# Reshaping an antibody interface against a barstar domain protein

The target was a barstar (barnase inhibitor) domain-containing protein from Actinomycetes, possibly one domain of a longer chain. The binder was an antibody Fv, with its heavy and light chains each numbered sequentially. Everything said here about binding rests on prediction: structures and outcomes alike were computed, not measured.

Target sequence: MTTTYTVDGRRVVDRDSFYAELGRAVNGPGGYFGGNLDALVDCLRGGFGTPEDEPFDFRITHADDVRTALGPKLYAEVVDVFATSGVPLQTA

Starting design: VH: EVQLVESGGGLVKPGGSLRLSCAASGFEIEYQAMHWVRQTPEKRLEWVATIRVVRSSTYFPDSVKGRFTISRDNAKNSLYLQMNSLRAEDTAVYYCARTIPGVNDLVGYAMDVWGQGTTVTVSS VL: DIVMTQTPLSLSVTPGQPASISCKSSQRLVNRNGNTFLNWYLQKPGQSPQLLIYYISNRFSGVPDRFSGSGSGTDFTLKISRVEAEDVGVYYCMQVLNNIITFGGGTKVEIK

Here is the predicted structure of the unmutated complex.
Amino acid sequence: MTTTYTVDGRRVVDRDSFYAELGRAVNGPGGYFGGNLDALVDCLRGGFGTPEDEPFDFRITHADDVRTALGPKLYAEVVDVFATSGVPLQTA
Amino acid sequence: EVQLVESGGGLVKPGGSLRLSCAASGFEIEYQAMHWVRQTPEKRLEWVATIRVVRSSTYFPDSVKGRFTISRDNAKNSLYLQMNSLRAEDTAVYYCARTIPGVNDLVGYAMDVWGQGTTVTVSS
Amino acid sequence: DIVMTQTPLSLSVTPGQPASISCKSSQRLVNRNGNTFLNWYLQKPGQSPQLLIYYISNRFSGVPDRFSGSGSGTDFTLKISRVEAEDVGVYYCMQVLNNIITFGGGTKVEIK
């Protein structure tokens, strides 16, 4: 069974709330899962709450809201980080 | 309409240089990882270069590393391949391609749009 | 280096009959977190390659449901349940692992 972490785009209004929502999705309220792109890369490598030796992926719901909140550049960079880290990302 | 149009191919002698261009329309090249892929006379497809979104980092196979450079000009919405120290085995049709944009799709380097290709011939 | 081997090299199919194309890698294509990025392309005569299948089994937008992909580890398969005249061309698999991209050698599909 593949674990899917869901980022609720309705909760994302800026960069800080995006990382807060990532942290909530993986590690529960107040949890940490990165605070910038480099930290996100490190988190996706493992050891920050995702399963050891089991597959996982991410889903962003209301992705248009997230793209608006981050702007097109940072949104594209986040998508690119998931791709290059080999972690599937679905957007809706 | 999303389109990629390559240009700059031609006949060049071994050891020569050539610069290929790829004009993009219908999307912003800045926000997609972009690739060059070539097709040999034997119809094999060979990946040649990738430029990613984050910091425009670049990747190459060993066969062209150090000889080829990939770049883009976001203001002109164009991708480039600089080819130096060309060899006979570099003879191919060169395509530019974009990574599929993520909307309700699993992200990867799947290439959803390809240009028509431009032909490079390296011969004496 | 990863080598992607496709079989058969060519295939002649009566219209309406199934076709199956194999793509095998020289090493496992499973990345660090257990995922495999394997794609399929079709190049019709005189055209550029077009995306058919991504992430092993996902059909790209507009691709008919007679195309299906499957596989894991080193062995991957593209199936066409009923070949039509418009399916003629060369099929390529493509893998992505650690930002390195490798294509298979291609399988030519013809109508007999």

The starting design sat across a helix, a loop and a strand of the target. Along the helix, heavy Y31, V53 and V54 covered the stretch from target P72 to D80, while heavy E30 and R52 formed salt bridges with target K73 and D80, respectively. CDR-H3 ran beside the strand, hydrogen bonding through its backbone to target L89 and T91. The light chain gathered around the intervening loop, target G86 to P88.

Each candidate was built from the best design so far, called the parent, and compared with it.

## 1. Heavy A33E

Heavy A33E sent computed binding sharply down. The alanine, in CDR-H1, had only grazed target D80, and the variant could not be placed on the target with confidence. A longer, negatively charged side chain so near an aspartate probably brought both crowding and repulsion. The edit was dropped.

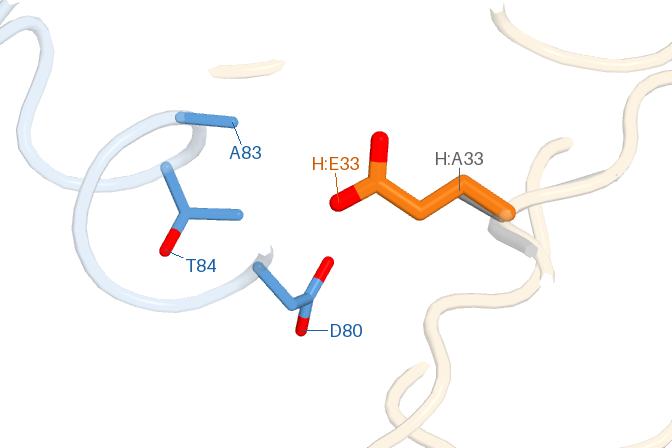
Heavy A33E laid onto the parent's pose, with the old side chain in gray, the new one in orange and target D80, A83 and T84 in blue. Throughout, dashed lines are the polar contacts of just the one model drawn; the text counts only contacts that most of the models share.

## 2. Light N35L

With light N35L, computed binding went far down. In the parent, this CDR-L1 asparagine hydrogen bonded to the backbone of target G86 and rested against target P88. The variant had no reliable pose. Leucine is similar in size but has no polar group, so the missing hydrogen bond was a plausible cause.

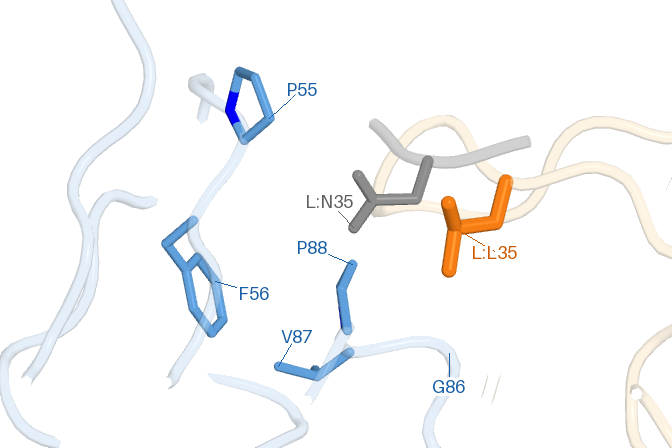
Light N35L beside target F56, G86 and P88.

## 3. Heavy L106D

Computed binding fell steeply with heavy L106D. The leucine, in CDR-H3, had lain against target Q90, and no dependable arrangement emerged once it was replaced. Aspartate offers less nonpolar surface and is costly to shield from water, which may have made it a poor neighbor for this strand.

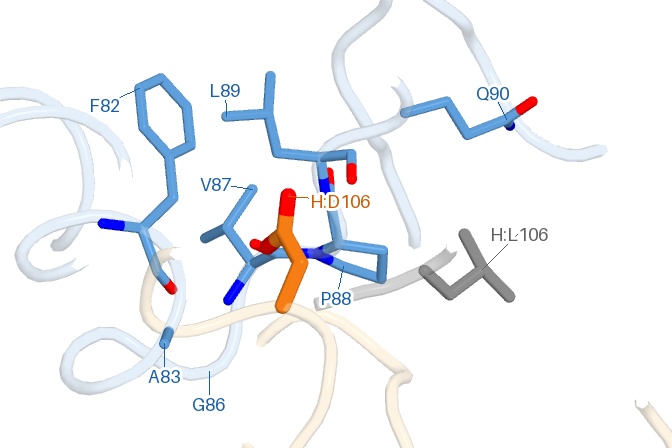
Heavy L106D laid onto the parent's pose, near target P88, L89 and Q90.

## 4. Heavy A33R/V53R

The pair heavy A33R/V53R drove computed binding far down. Heavy A33 had sat at the edge of target D80, while heavy V53 in CDR-H2 fitted against target A76, E77 and D80. The variant's placement was uncertain. Arginines might seem suited to an acidic helix, but their bulk probably outweighed any attraction. Neither edit could be blamed individually.

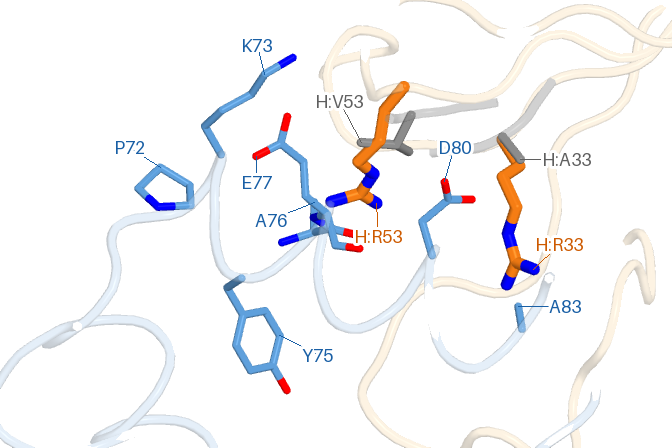
Heavy A33R/V53R laid onto the parent's pose, with target A76, E77 and D80.

## 5. Light N35M

Light N35M lowered computed binding by a wide margin and left no trustworthy pose. Methionine is flexible and could in principle have covered target P88, but it could not replace the asparagine's hydrogen bond to the target G86 backbone. Together with the leucine result, this suggested that nonpolar contact alone was insufficient here.

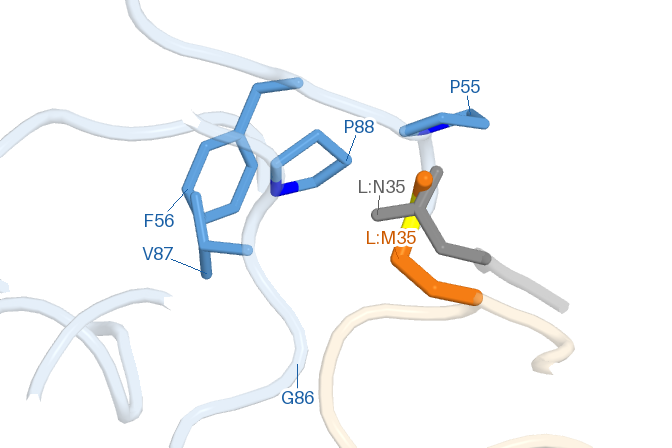
Light N35M next to target G86, V87 and P88.

## 6. Heavy V107L

After heavy V107L, computed binding went down. This CDR-H3 valine had nestled among target V79, A83 and L89, its backbone hydrogen bonded to that of target L89. The leucine's contacts could not be established. Since both residues are hydrophobic, the likely problem was shape, with the longer side chain fitting less well between helix and strand.

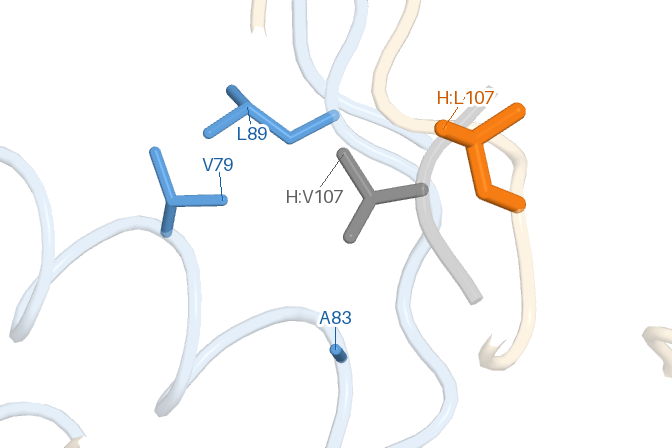
Heavy V107L among target V79, A83 and L89.

## 7. Heavy Y31E

Heavy Y31E brought computed binding down. The CDR-H1 tyrosine had spread over target P72, K73 and A76, whereas the variant found no convincing position. Glutamate could in principle pair with the lysine, but that prospect apparently did not make up for losing the ring's broad contact.

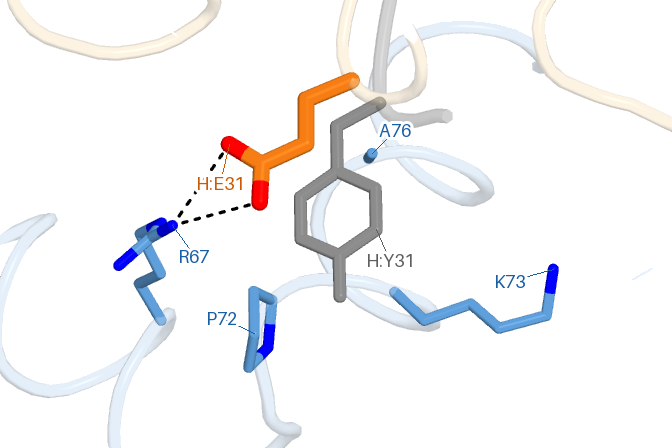
Heavy Y31E facing target R67, P72, K73 and A76.

## 8. Heavy Y31W

Computed binding dropped a long way with heavy Y31W. No secure pose showed whether the contacts with target P72, K73 and A76 survived. Tryptophan is aromatic too, but it is larger and lacks the hydroxyl, so the site seemed to prefer tyrosine's particular shape and chemistry.

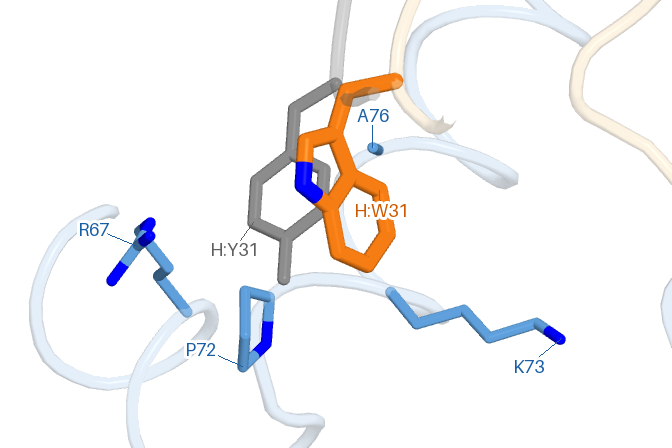
Heavy Y31W facing target R67, P72, K73 and A76.

## 9. Heavy V54T

With heavy V54T, computed binding declined. The CDR-H2 valine had leaned on target E77 and D80 and offered a backbone hydrogen bond to the latter. The variant could not be positioned reliably. Threonine swaps a methyl for a hydroxyl with little change in shape, suggesting that nonpolar contact mattered even against acidic residues. The starting design remained the parent.

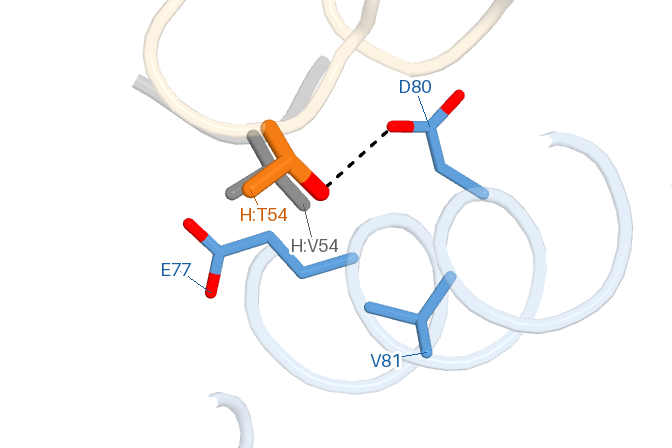
Heavy V54T alongside target E77, D80 and V81.

## 10. Heavy G102P

Heavy G102P moved computed binding up. The CDR-H3 glycine had made a backbone hydrogen bond to target T91, and proline kept it while adding contact with target V79. Elsewhere, heavy V53 gained a backbone hydrogen bond to target D80, and light F37 met target P88.

Proline adds nonpolar surface and restricts the backbone, so it may also have steadied the loop in a suitable shape. This candidate became the parent.

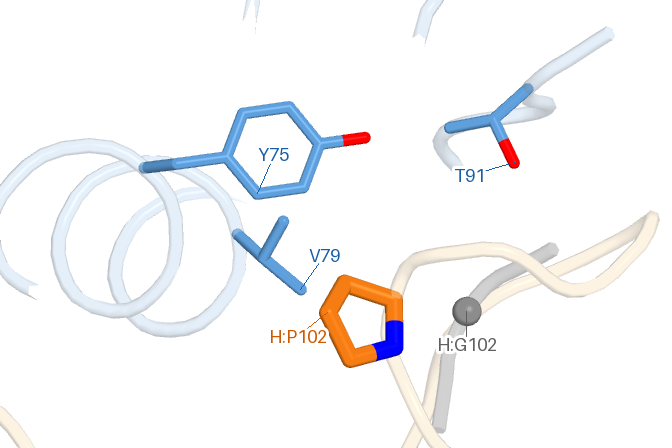
Heavy G102P near target Y75, V79 and T91.

## 11. Heavy D105G/light N35D

Combining heavy D105G/light N35D took computed binding steeply down. Heavy D105 had only skimmed target L89, Q90 and T91, while light N35 in this parent hydrogen bonded to the backbones of target F56 and G86. No credible pose resulted. Aspartate lacks the amide group that lets asparagine donate to backbone carbonyls, although extra CDR-H3 flexibility from the glycine could also have contributed.

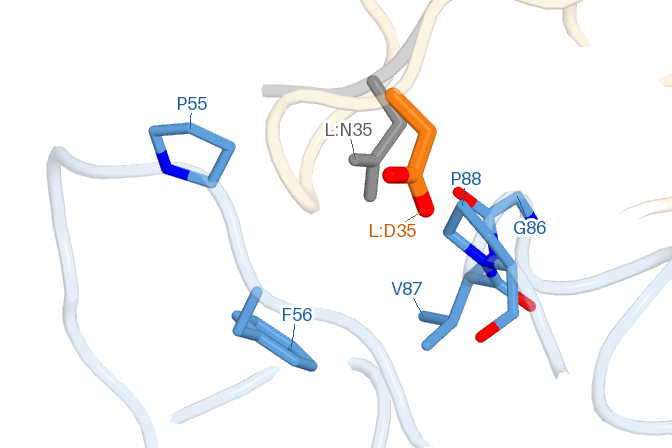
Light N35D laid onto the parent's pose, beside target F56, G86 and P88.

## 12. Heavy Y109Q

Computed binding went down with heavy Y109Q. The CDR-H3 tyrosine had brushed target A83 and T84, and the glutamine made no lasting contact with the target. So small a change in contacts did not fully explain the result, though in this parent the ring may have helped support the loop. The edit was not kept.

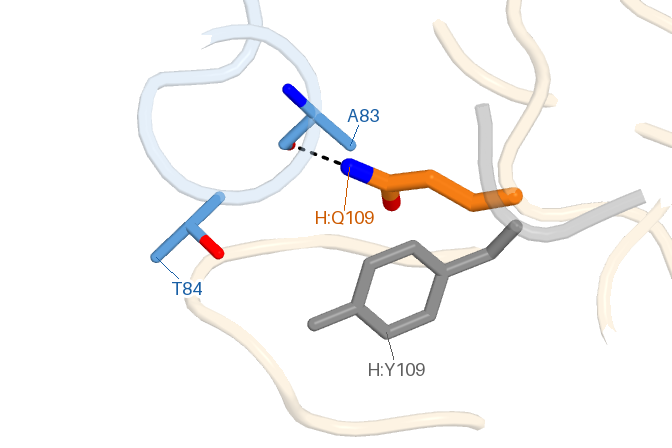
Heavy Y109Q near target A83 and T84.

## 13. Heavy R55S/light N35Y

Heavy R55S/light N35Y pushed computed binding far down. In CDR-H2, serine gave up the arginine's salt bridge with target D38. The new light-chain tyrosine touched target P55, F56, D57 and P88 and hydrogen bonded to target D57 and the F56 backbone, but the bond to target G86 was gone.

Heavy V107 also lost its backbone pairing with target L89, and light Y55 left target P88. These losses seemed to outweigh both the new contacts and the separation of like charges on light R32 and target R45. How the cost divided between the edits was unknown.

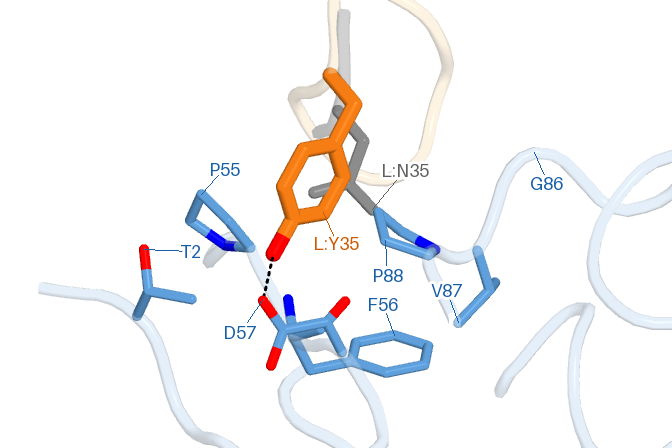
Light N35Y with target P55, F56, D57, G86 and P88.

## 14. Heavy Y109Q/light F37Y

With heavy Y109Q/light F37Y, computed binding fell heavily, and the pose was unresolved. Heavy Y109 had lightly touched target A83 and T84, while light F37 in CDR-L1 pressed against target G86 and P88. Because the glutamine alone had cost less in the same parent, the added hydroxyl probably did further harm, perhaps by crowding the target loop.

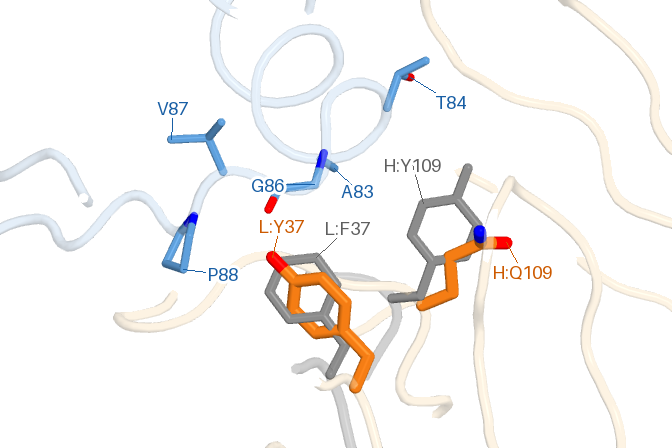
Heavy Y109Q/light F37Y around target A83, T84, G86 and P88.

## 15. Heavy L106R

Heavy L106R cut computed binding severely. The leucine had covered target P88 and Q90 in this parent, and the arginine variant had no well-defined placement. Both a negative and a positive side chain had now fared badly here, which pointed to a need for nonpolar packing.

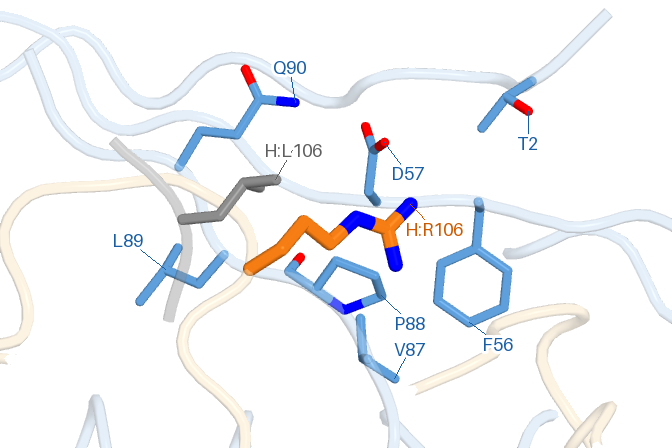
Heavy L106R laid onto the parent's pose, near target D57, P88 and Q90.

## 16. Light Y55S

Computed binding went sharply down after light Y55S. This CDR-L2 tyrosine had rested on target P88, and without it the complex could not be modelled confidently. Aromatic rings pack well against proline, and serine was probably too short to provide a substitute surface.

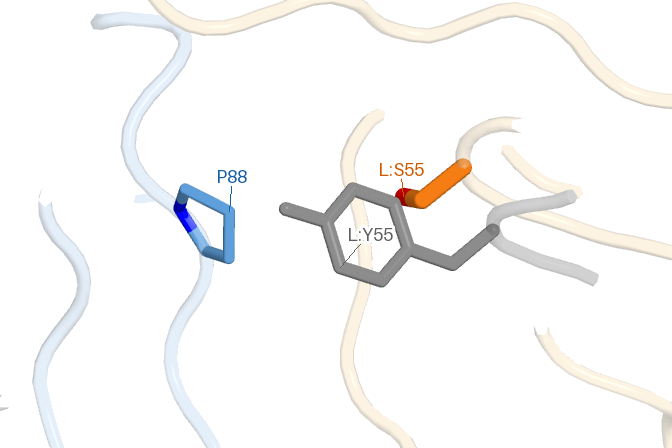
Light Y55S beside target P88.

## 17. Heavy D105I

Heavy D105I sent computed binding far up. Where the aspartate had hardly reached the strand, isoleucine settled against target Q90. Its neighbors changed contacts too: heavy P102 met target L89, and heavy L106 reached target V79 and A83. Backbone hydrogen bonds from heavy P102 to target T91 and from heavy V107 to target L89 were lost.

Better nonpolar packing may have outweighed those losses, possibly helped by removing a negative charge near an acidic target. This candidate, carrying heavy G102P/D105I, became the parent.

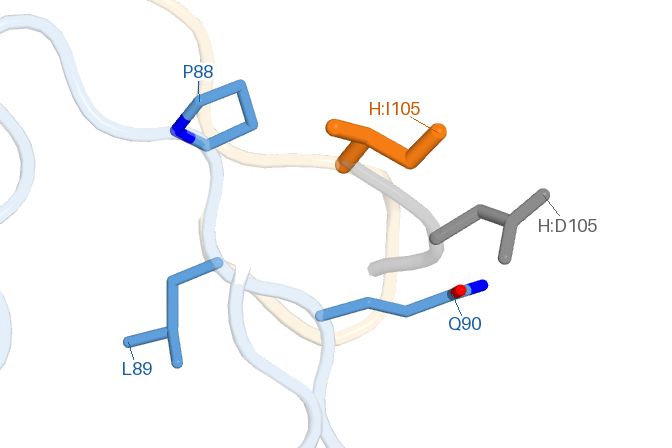
Heavy D105I with the parent laid onto the new pose, beside target P88, L89 and Q90.

## 18. Heavy T99D/Y109Q

With heavy T99D/Y109Q, computed binding went up strongly. Heavy position 99, in CDR-H3, had no persistent target contact before or after. Heavy Y109 had lain against target A83, and glutamine kept that contact while adding a hydrogen bond to its backbone. Heavy P102 regained its backbone bond to target T91, though it packed there less, and the heavy N104 backbone gained bonds to target Q90 and T91. Meanwhile, heavy E30 lost its salt bridge with target K73, and heavy R52 its hydrogen bond to target T84.

Heavy Y109Q alone had lowered computed binding in an earlier parent, so its effect may have depended on a loop reshaped by heavy D99, I105 or both. Neither new edit could be credited separately, and both were kept.

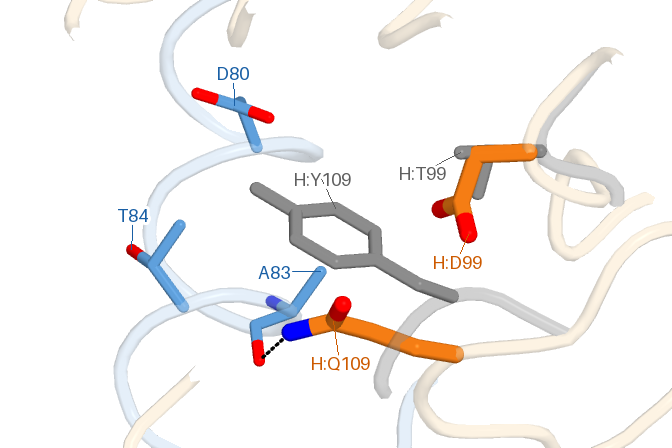
Heavy T99D/Y109Q with target D80, A83 and T84.

## The resulting design

The best design overall carried heavy T99D/G102P/D105I/Y109Q, all in CDR-H3. Its computed binding was far above that of the start, and its interface was predicted with confidence.

Final design: VH: EVQLVESGGGLVKPGGSLRLSCAASGFEIEYQAMHWVRQTPEKRLEWVATIRVVRSSTYFPDSVKGRFTISRDNAKNSLYLQMNSLRAEDTAVYYCARDIPPVNILVGQAMDVWGQGTTVTVSS VL: DIVMTQTPLSLSVTPGQPASISCKSSQRLVNRNGNTFLNWYLQKPGQSPQLLIYYISNRFSGVPDRFSGSGSGTDFTLKISRVEAEDVGVYYCMQVLNNIITFGGGTKVEIK

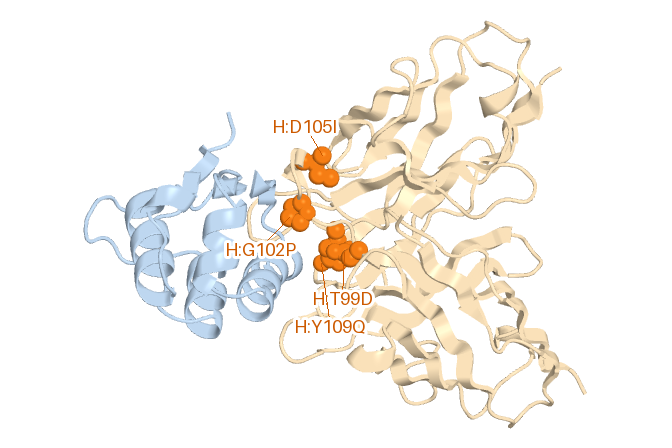
The whole final complex, with the target in pale blue, the binder in pale orange and the side chains of heavy T99D/G102P/D105I/Y109Q as orange spheres.

## What this target wants from a binder

Along the strand at target L89 to T91, the predictions favored a CDR-H3 that combined backbone pairing with nonpolar side chains. Heavy P102, N104 and V107 supplied that pairing in the final model. Proline was preferred to glycine at heavy 102, leucine to either charge at 106, and valine to leucine at 107. Isoleucine was preferred to aspartate at heavy 105, although its direct contact did not persist in the final model. Glutamine at heavy 109 was favored only in the company of heavy D99 and I105.

On the helix, the models favored tyrosine at heavy 31, a small residue at 33 and compact nonpolar residues at 53 and 54, with heavy R52 and R55 retaining salt bridges to target D80 and D38. Around target G86 to P88, they favored a small hydrogen-bonding amide at light 35, with the rings of light F37 and Y55 against the proline.

The predictions argued against adding bulk or charge at close-fitting positions, removing aromatic cover from target prolines, and giving up the light N35 hydrogen bond to target G86. Even conservative swaps at established contacts lowered computed binding, while the gains came from CDR-H3 positions whose side chains had initially contributed little contact.